# Fitting a minibinder to a phage head morphogenesis domain-containing protein

The starting design was a helical minibinder of 64 residues, set against a largely helical surface of its target, a phage head morphogenesis domain-containing protein from Actinomycetes. Nothing was measured: all structures and outcomes described here were computed predictions.

Target sequence: MSRVATLLAIRIRKAATQADLADIDAWWARVSPQIRQEIQLGQSATAFLTRRYLREHAALQGVDLSPVIVSLPSDQIDISLRVSGPVAFKDGMTQTGSEVAAARSMSRELEGTVARLTLAGGRQTTMQTFRARPAVMGWRRVIRGKGCPFCLMLRGRGVVYSKGTVNFRTHNHCRCTAELVYRRAAEPPDVRRLQQQWQEATAGTSGTEAIAAWRSYVRENNL

Starting binder sequence: MTFEEFAKQYLPGLTNPEARAALKAFYEKNKDKYSDEEIFEKILMLFFGGYKNLLDFIKEVKKR

Backbone model:
Amino acid sequence: MSRVATLLAIRIRKAATQADLADIDAWWARVSPQIRQEIQLGQSATAFLTRRYLREHAALQGVDLSPVIVSLPSDQIDISLRVSGPVAFKDGMTQTGSEVAAARSMSRELEGTVARLTLAGGRQTTMQTFRARPAVMGWRRVIRGKGCPFCLMLRGRGVVYSKGTVNFRTHNHCRCTAELVYRRAAEPPDVRRLQQQWQEATAGTSGTEAIAAWRSYVRENNL
Amino acid sequence: MTFEEFAKQYLPGLTNPEARAALKAFYEKNKDKYSDEEIFEKILMLFFGGYKNLLDFIKEVKKR
Repeated sequence: MSRVATLLAIRIRKAATQADLADIDAWWARVSPQIRQEIQLGQSATAFLTRRYLREHAALQGVDLSPVIVSLPSDQIDISLRVSGPVAFKDGMTQTGSEVAAARSMSRELEGTVARLTLAGGRQTTMQTFRARPAVMGWRRVIRGKGCPFCLMLRGRGVVYSKGTVNFRTHNHCRCTAELVYRRAAEPPDVRRLQQQWQEATAGTSGTEAIAAWRSYVRENNL
Repeated sequence: MTFEEFAKQYLPGLTNPEARAALKAFYEKNKDKYSDEEIFEKILMLFFGGYKNLLDFIKEVKKR
């Protein structure tokens, strides 16, 4: 699944190096329709691979799961890309006065956004399957690669049992996925360690102070 | 299942007429041999297995 997102992120980085910095809007009008189509196919790919994974994962636990087929709105793709593309470039020009710096900032934003949008196909499949299927009791965040302080905090919360409107929270460079939970069991050892580390790091703090303490803890302990 | 039904389910947002025509021909050639999921997996392999742009993808689909 992350392979699809990585390939599309590489593609957008290459395309961004060929941007017409003198006329960013003309460049964007030329390239963005194809980028949107690639992301939509990427979302279909991650959704398909996720449905196959969910069936196999459930079968190993004696569950015959029928994952849902999801549809993702295309206008959300266009808005996210424009914000990370020409808008980010123009903001970079305002902040720095440098076309090179603005283009580098735009490219980094586009890579993160393309990856996030592509992975949304699989993430929405998992979340909507959780909501729709009684056999699923909850879900747990799975860290892919090096987890940032935010993702580590969320994994430390363990299984989410609520079927409300809460979605899988992400950021532009996040590679995390979710796994479905079919029965109550002890949390994995790494989740229990993160829970203990959170309590240790944030003792006597709350709100933004707790978040800051956690960021420092994660950095100091190379988590 | 028709190609239009297949495309609605597996290829939402694929609107380029040349790509759709190539994929329709590919689907019709393969629908009696493979399931819809197998055909979609083949399409994904063509799209992500060396893809540079839409034109190259159309060329690869037409080879098959």

The binder's third helix supplied most of the interface. At one end, its E37 and E41 formed salt bridges with target R55 and R52, respectively, while its E37 and F40 rested against target F48. Farther along, binder L44 met target A45, binder F47 lay against target E38 and L41, and binder F48 sat among target V4, L7, L8 and A45. Outside this helix, the backbones of binder Y10, T15 and K52 made hydrogen bonds to target S44, Q37 and R11, respectively.

Each variant was made from the best design up to that point, called the parent. Substitutions always refer to the binder.

## The contact face of the third helix

The predicted effect of E41→Q on binding was favorable. The glutamate had formed a salt bridge with target R52. Glutamine kept a hydrogen bond to that arginine and also packed against target F48 and L49. The binder shifted, so that its E37 gained a salt bridge with target R52 and its F6 and Y10 settled against target F48 and S44, respectively, although its F40 and F47 lost some packing. A neutral amide may have suited this partly hydrophobic site better than a carboxylate. The variant became the parent.

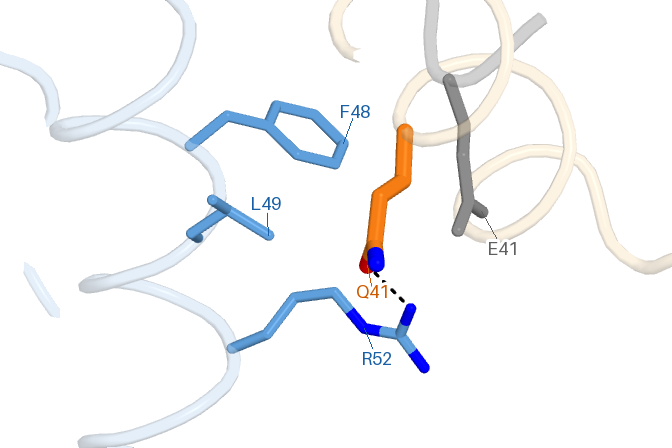
E41→Q beside target F48, L49 and R52, with the old side chain in gray, the new one in orange and target residues in blue. Here and below, any dashes link polar atoms that lie close in one sampled model; some don't hold up in repeat predictions, and the text doesn't count them.

Given Q41→R/M45→F, binding was expected to be about the same. Arginine at binder position 41 still touched target F48, but it lost the hydrogen bond and placed a positive charge near target R52. One helical turn away, phenylalanine gave up the contact that methionine had made with target V4. The binder moved, and the backbones of its T15 and N16 gained hydrogen bonds to target Q37, which may have offset these losses. Neither substitution was kept.

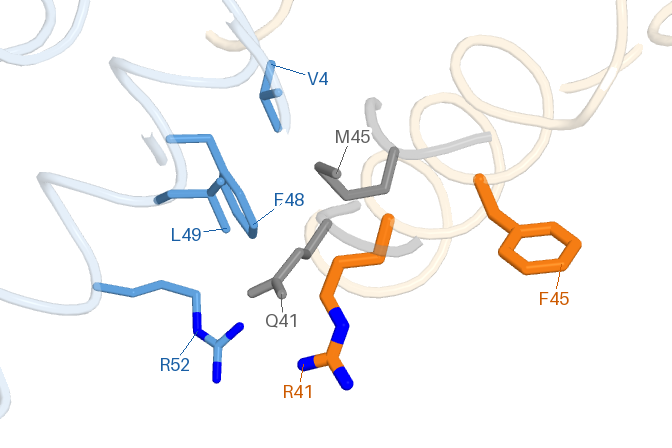
Q41→R/M45→F with target V4, F48, L49 and R52.

The main point about Q41→L was that it greatly weakened the predicted interaction. Whereas glutamine had engaged target F48, L49 and R52, the leucine variant could not be placed reliably on the target, so there were no new contacts to interpret. Since glutamate, glutamine and arginine had all been accommodated, one plausible inference was that a position so close to target R52 needed a polar tip.

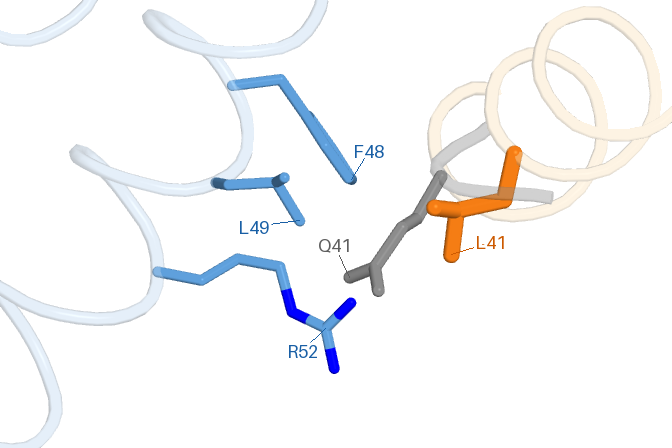
Q41→L with target F48, L49 and R52.

For F48→L, the computed binding outlook was negative. The binder's phenylalanine, at the end of the third helix, had lain across target V4, L8, L41, G42 and A45. Of these, leucine reached only V4 and L41. Its backbone gained a hydrogen bond to target R11, but binder F47 lost its own bond to that residue, and binder M45 parted from target V4. The smaller side chain apparently covered this nonpolar patch less well, and the parent was retained.

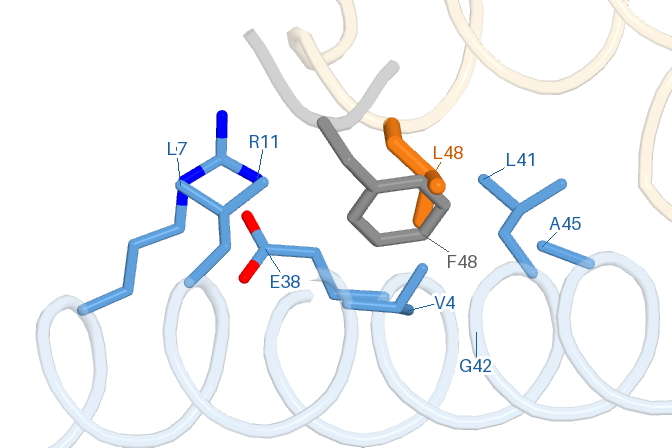
F48→L among target V4, L7, R11, E38, L41, G42 and A45.

## The first loop and positions outside the interface

Relative to the parent, L14→I made the modelled interaction stronger. In the loop after the binder's first helix, leucine had only grazed target Q37, whereas isoleucine packed against target L41. The two side chains are the same size, but isoleucine branches closer to the backbone, and that shape probably presented its nonpolar surface better to the target leucine. The substitution was carried forward alongside E41→Q.

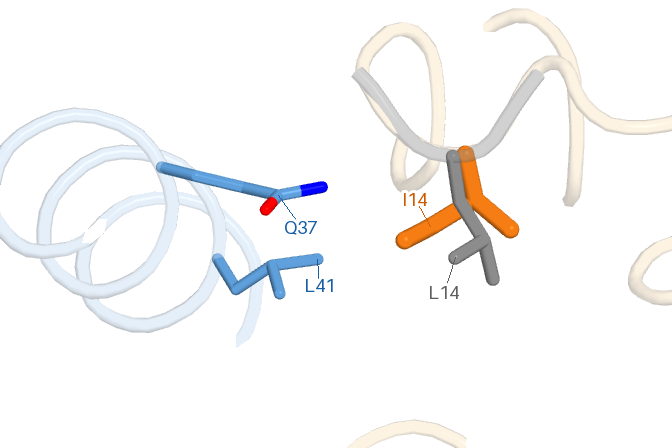
L14→I beside target Q37 and L41.

What A19→L/L55→K did to predicted binding was improve it. Position 19 lay in the binder's second helix and position 55 in its fourth, and neither made a lasting contact with the target before or after. The contacts therefore did not explain the gain. An effect on the binder's own fold was possible, but neither substitution could be credited alone. Both passed into the parent.

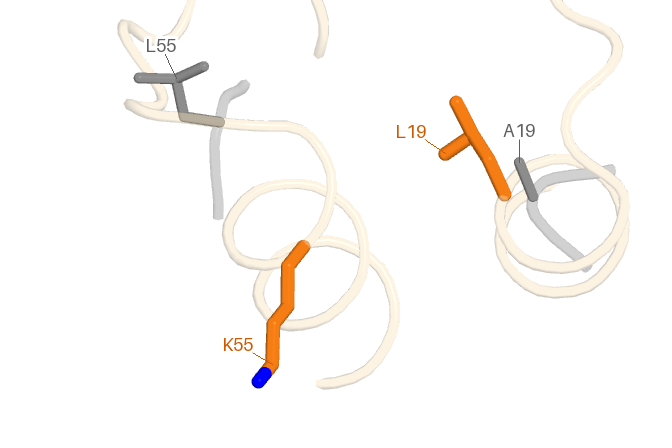
A19→L/L55→K, with the old binder superimposed on the new pose and no target residue near enough to be drawn.

## The nonpolar patch and the end of the first helix

The computed effect of L11→A/F48→Q on binding was roughly neutral. In the binder's first loop, position 11 exchanged a faint contact with target L41 for one with target S44. At position 48, phenylalanine had covered target V4, L7, L8, L41, G42 and A45, of which glutamine retained only V4. The binder also shifted, losing contacts from its first helix while its I14 reached target Q40 and the backbones of its T15 and N16 bonded to target Q37. These loop contacts may have compensated, although they did not clearly explain why so much lost packing cost so little. The parent was unchanged.

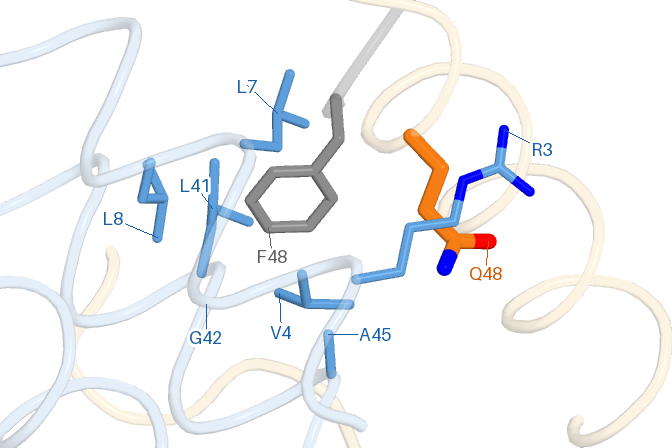
F48→Q among target R3, V4, L7, L8, L41, G42 and A45.

Given Q9→E/L11→A, binding was expected to diminish. Binder Q9, in the first helix, had packed against target I69 and made a hydrogen bond to the backbone of target V70. Glutamate kept the packing and bonded through its own backbone to target R51, but the link to V70 disappeared, perhaps because a carboxylate cannot donate a hydrogen bond as an amide can. Binder A11 again only brushed target S44. As the pose changed, the loop gained contacts with target Q37, but binder F6 and Q41 left target F48. The decline could not be assigned to either substitution alone, and both were dropped.

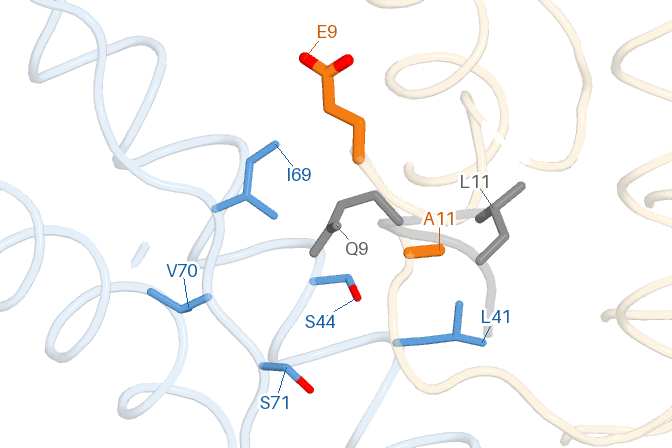
Q9→E/L11→A with target L41, S44, I69, V70 and S71.

## The loop glycines and the hydrophobic center

The notable feature of G13→T/G49→Q was that it sharply weakened the predicted interaction. Both glycines lay in binder loops. The backbone hydrogen bond at position 13 moved from target Q37 to target Q40, and position 49 lost its slight contact with target R11. Binder Q9 also lost its bond to target V70. Glycine permits backbone angles that other residues adopt poorly, so either replacement, or both, may have strained a loop. The variant was set aside.

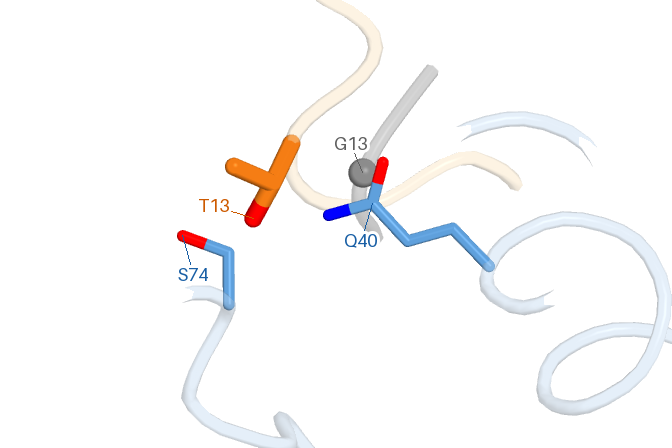
G13→T near target Q40 and S74, with the old binder superimposed on the new pose.

For L44→V, the predicted binding outlook was strongly negative. From the third helix, leucine had spanned target S44, A45 and F48, whereas valine met target A45 and L49. The binder repositioned, gaining loop contacts with target Q37 and Q40 but losing contacts made by its F6, Q9 and Y10. Valine is shorter and less favorable in a helix, and either property could have disturbed this central position. Leucine was retained.

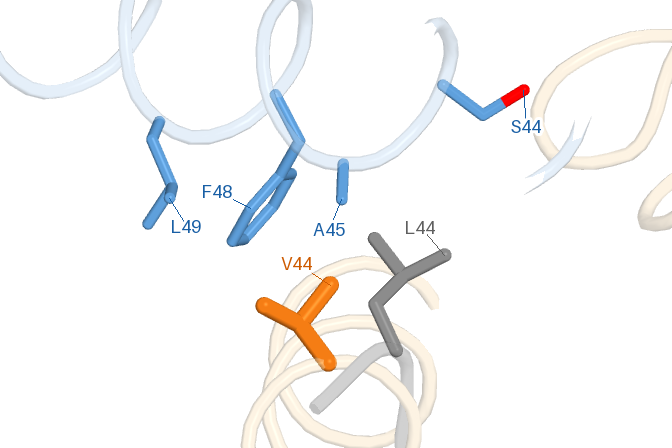
L44→V against target S44, A45, F48 and L49.

Relative to the parent, F48→Y made the modelled interaction much weaker. Tyrosine preserved the packing against target V4, L7 and L8 but lost that against target L41, G42 and A45, and binder L44 drew away from target S44. Because the only chemical difference was a hydroxyl group, the likely cause was that the longer, polar-tipped ring could not seat itself as phenylalanine had. The substitution was not kept.

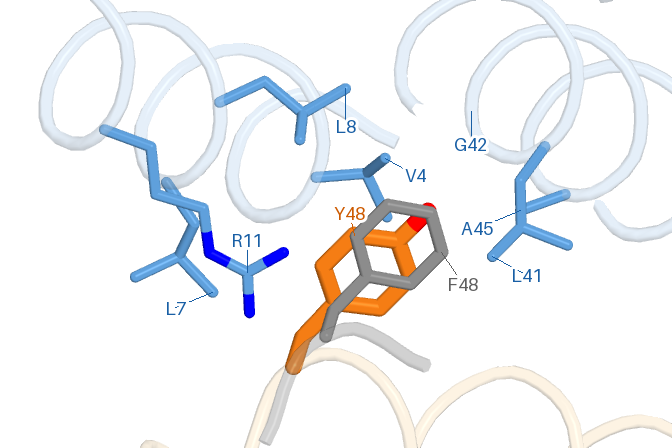
F48→Y among target V4, L7, L8, R11, L41, G42 and A45.

## The periphery and the aromatic contacts

What N30→H did to predicted binding was essentially nothing. Neither asparagine nor histidine at this position in the binder's second helix made any persistent contact with the target, which was consistent with the lack of an effect. The parent stayed as it was.

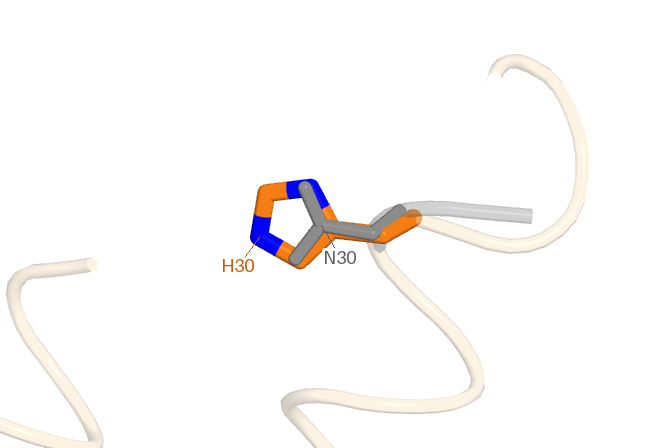
N30→H, with no target residue near enough to be drawn.

The predicted effect of Q9→K/F47→L on binding was detrimental. Lysine still lay against target I69 but, like glutamate before it, lacked the hydrogen bond to target V70. Binder F47 had packed against target L41 and bonded through its backbone to target R11, and leucine only skimmed both. The binder shifted toward loop contacts with target Q37 and Q40, at the expense of packing by its F6, Y10 and Q41. Either substitution could have been responsible, and neither was carried forward.

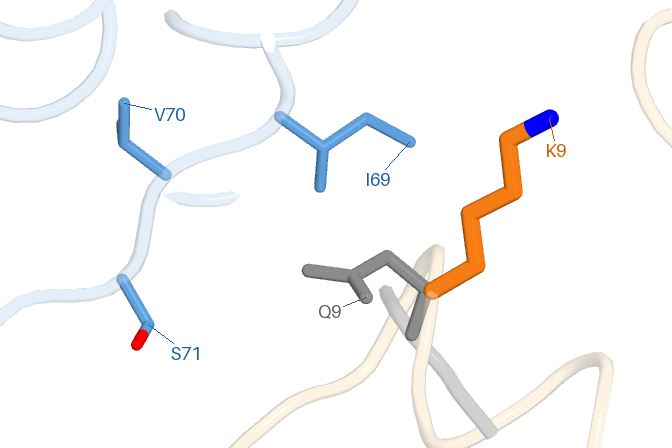
Q9→K beside target I69, V70 and S71.

Given F48→G, binding was expected to be greatly diminished. Removing the side chain reduced the broad contact with the target's nonpolar patch to a glancing touch on target L7. The pose changed, and a new backbone hydrogen bond from binder Y51 to target R11 evidently did not make up the difference. Lost packing probably contributed, but since the glutamine-containing variant had tolerated much of that loss, glycine's tendency to loosen a helix may also have mattered. Phenylalanine stayed.

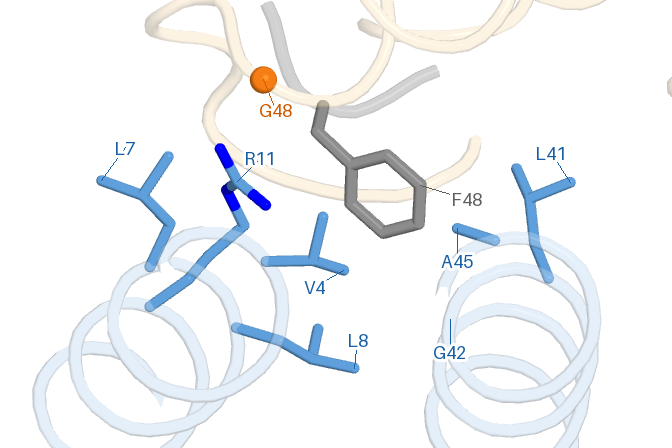
F48→G among target V4, L7, L8, R11, L41, G42 and A45.

The point to note about P12→N was that it weakened the computed interaction. This proline in the binder's first loop had lightly touched target Q37, Q40 and S44, while asparagine held no stable contact. Such light contacts seemed an incomplete explanation. Proline restricts the backbone and may have helped to position the neighboring binder residues G13 and I14. It was retained.

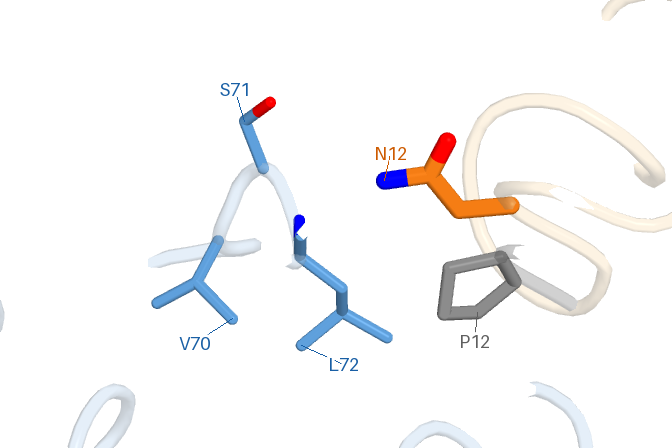
P12→N near target V70, S71 and L72, with the old binder superimposed on the new pose.

For Y10→I, the modelled binding outlook was strongly negative. Tyrosine in the binder's first helix had packed against target S44 and F48, and isoleucine preserved only the backbone hydrogen bond to target S44. The binder moved, gaining contacts with target L8, Q34 and Q37 but losing others made by its F6, Q9 and Q41. The aromatic ring probably helped to hold the first helix against the target in a way that the shorter, branched side chain could not. The variant was discarded.

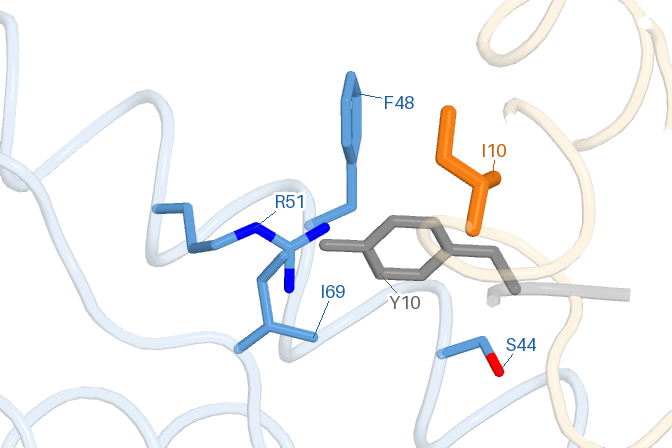
Y10→I with target S44, F48, R51 and I69.

## The interface as a whole

The best design carried L14→I/A19→L/E41→Q/L55→K and was predicted to bind far better than the starting design, with a confidently modelled interface.

Final binder sequence: MTFEEFAKQYLPGITNPELRAALKAFYEKNKDKYSDEEIFQKILMLFFGGYKNLKDFIKEVKKR

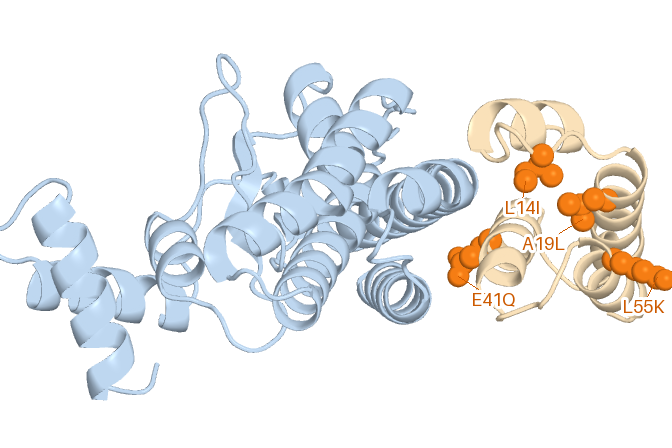
The whole final complex, with the target in pale blue, the binder in pale orange and side chains that differ from the starting design as orange spheres.

The predictions favored a binder whose third helix ran from polar contacts at one end to bulky hydrophobic ones at the other. An acidic residue at binder position 37 paired with target R52 and R55, while position 41 did best as glutamine, which combined a hydrogen bond to target R52 with packing against target F48 and L49. Leucine at position 44 spanned the center, and phenylalanine at position 48 gave the fullest coverage of the target's nonpolar patch. Binder F40, M45 and F47 added packing, although none was varied alone.

Alongside this helix, the favored binder had an aromatic Y10 against target S44 and F48, an amide at position 9 bonded to the backbone of target V70, and I14 against target L41. Its loops kept P12, G13 and G49, and its L19 and K55 helped as a pair without steady target contact.

The predictions argued against leucine at binder position 41, shorter branched residues at positions 10 and 44, asparagine at position 12, and replacing both loop glycines together. Charged residues at position 9 also fared poorly, though only in combination with other substitutions. At position 48, leucine, tyrosine and glycine were all disfavored, and glutamine was tolerated in the one setting tried, together with L11→A and in a shifted pose.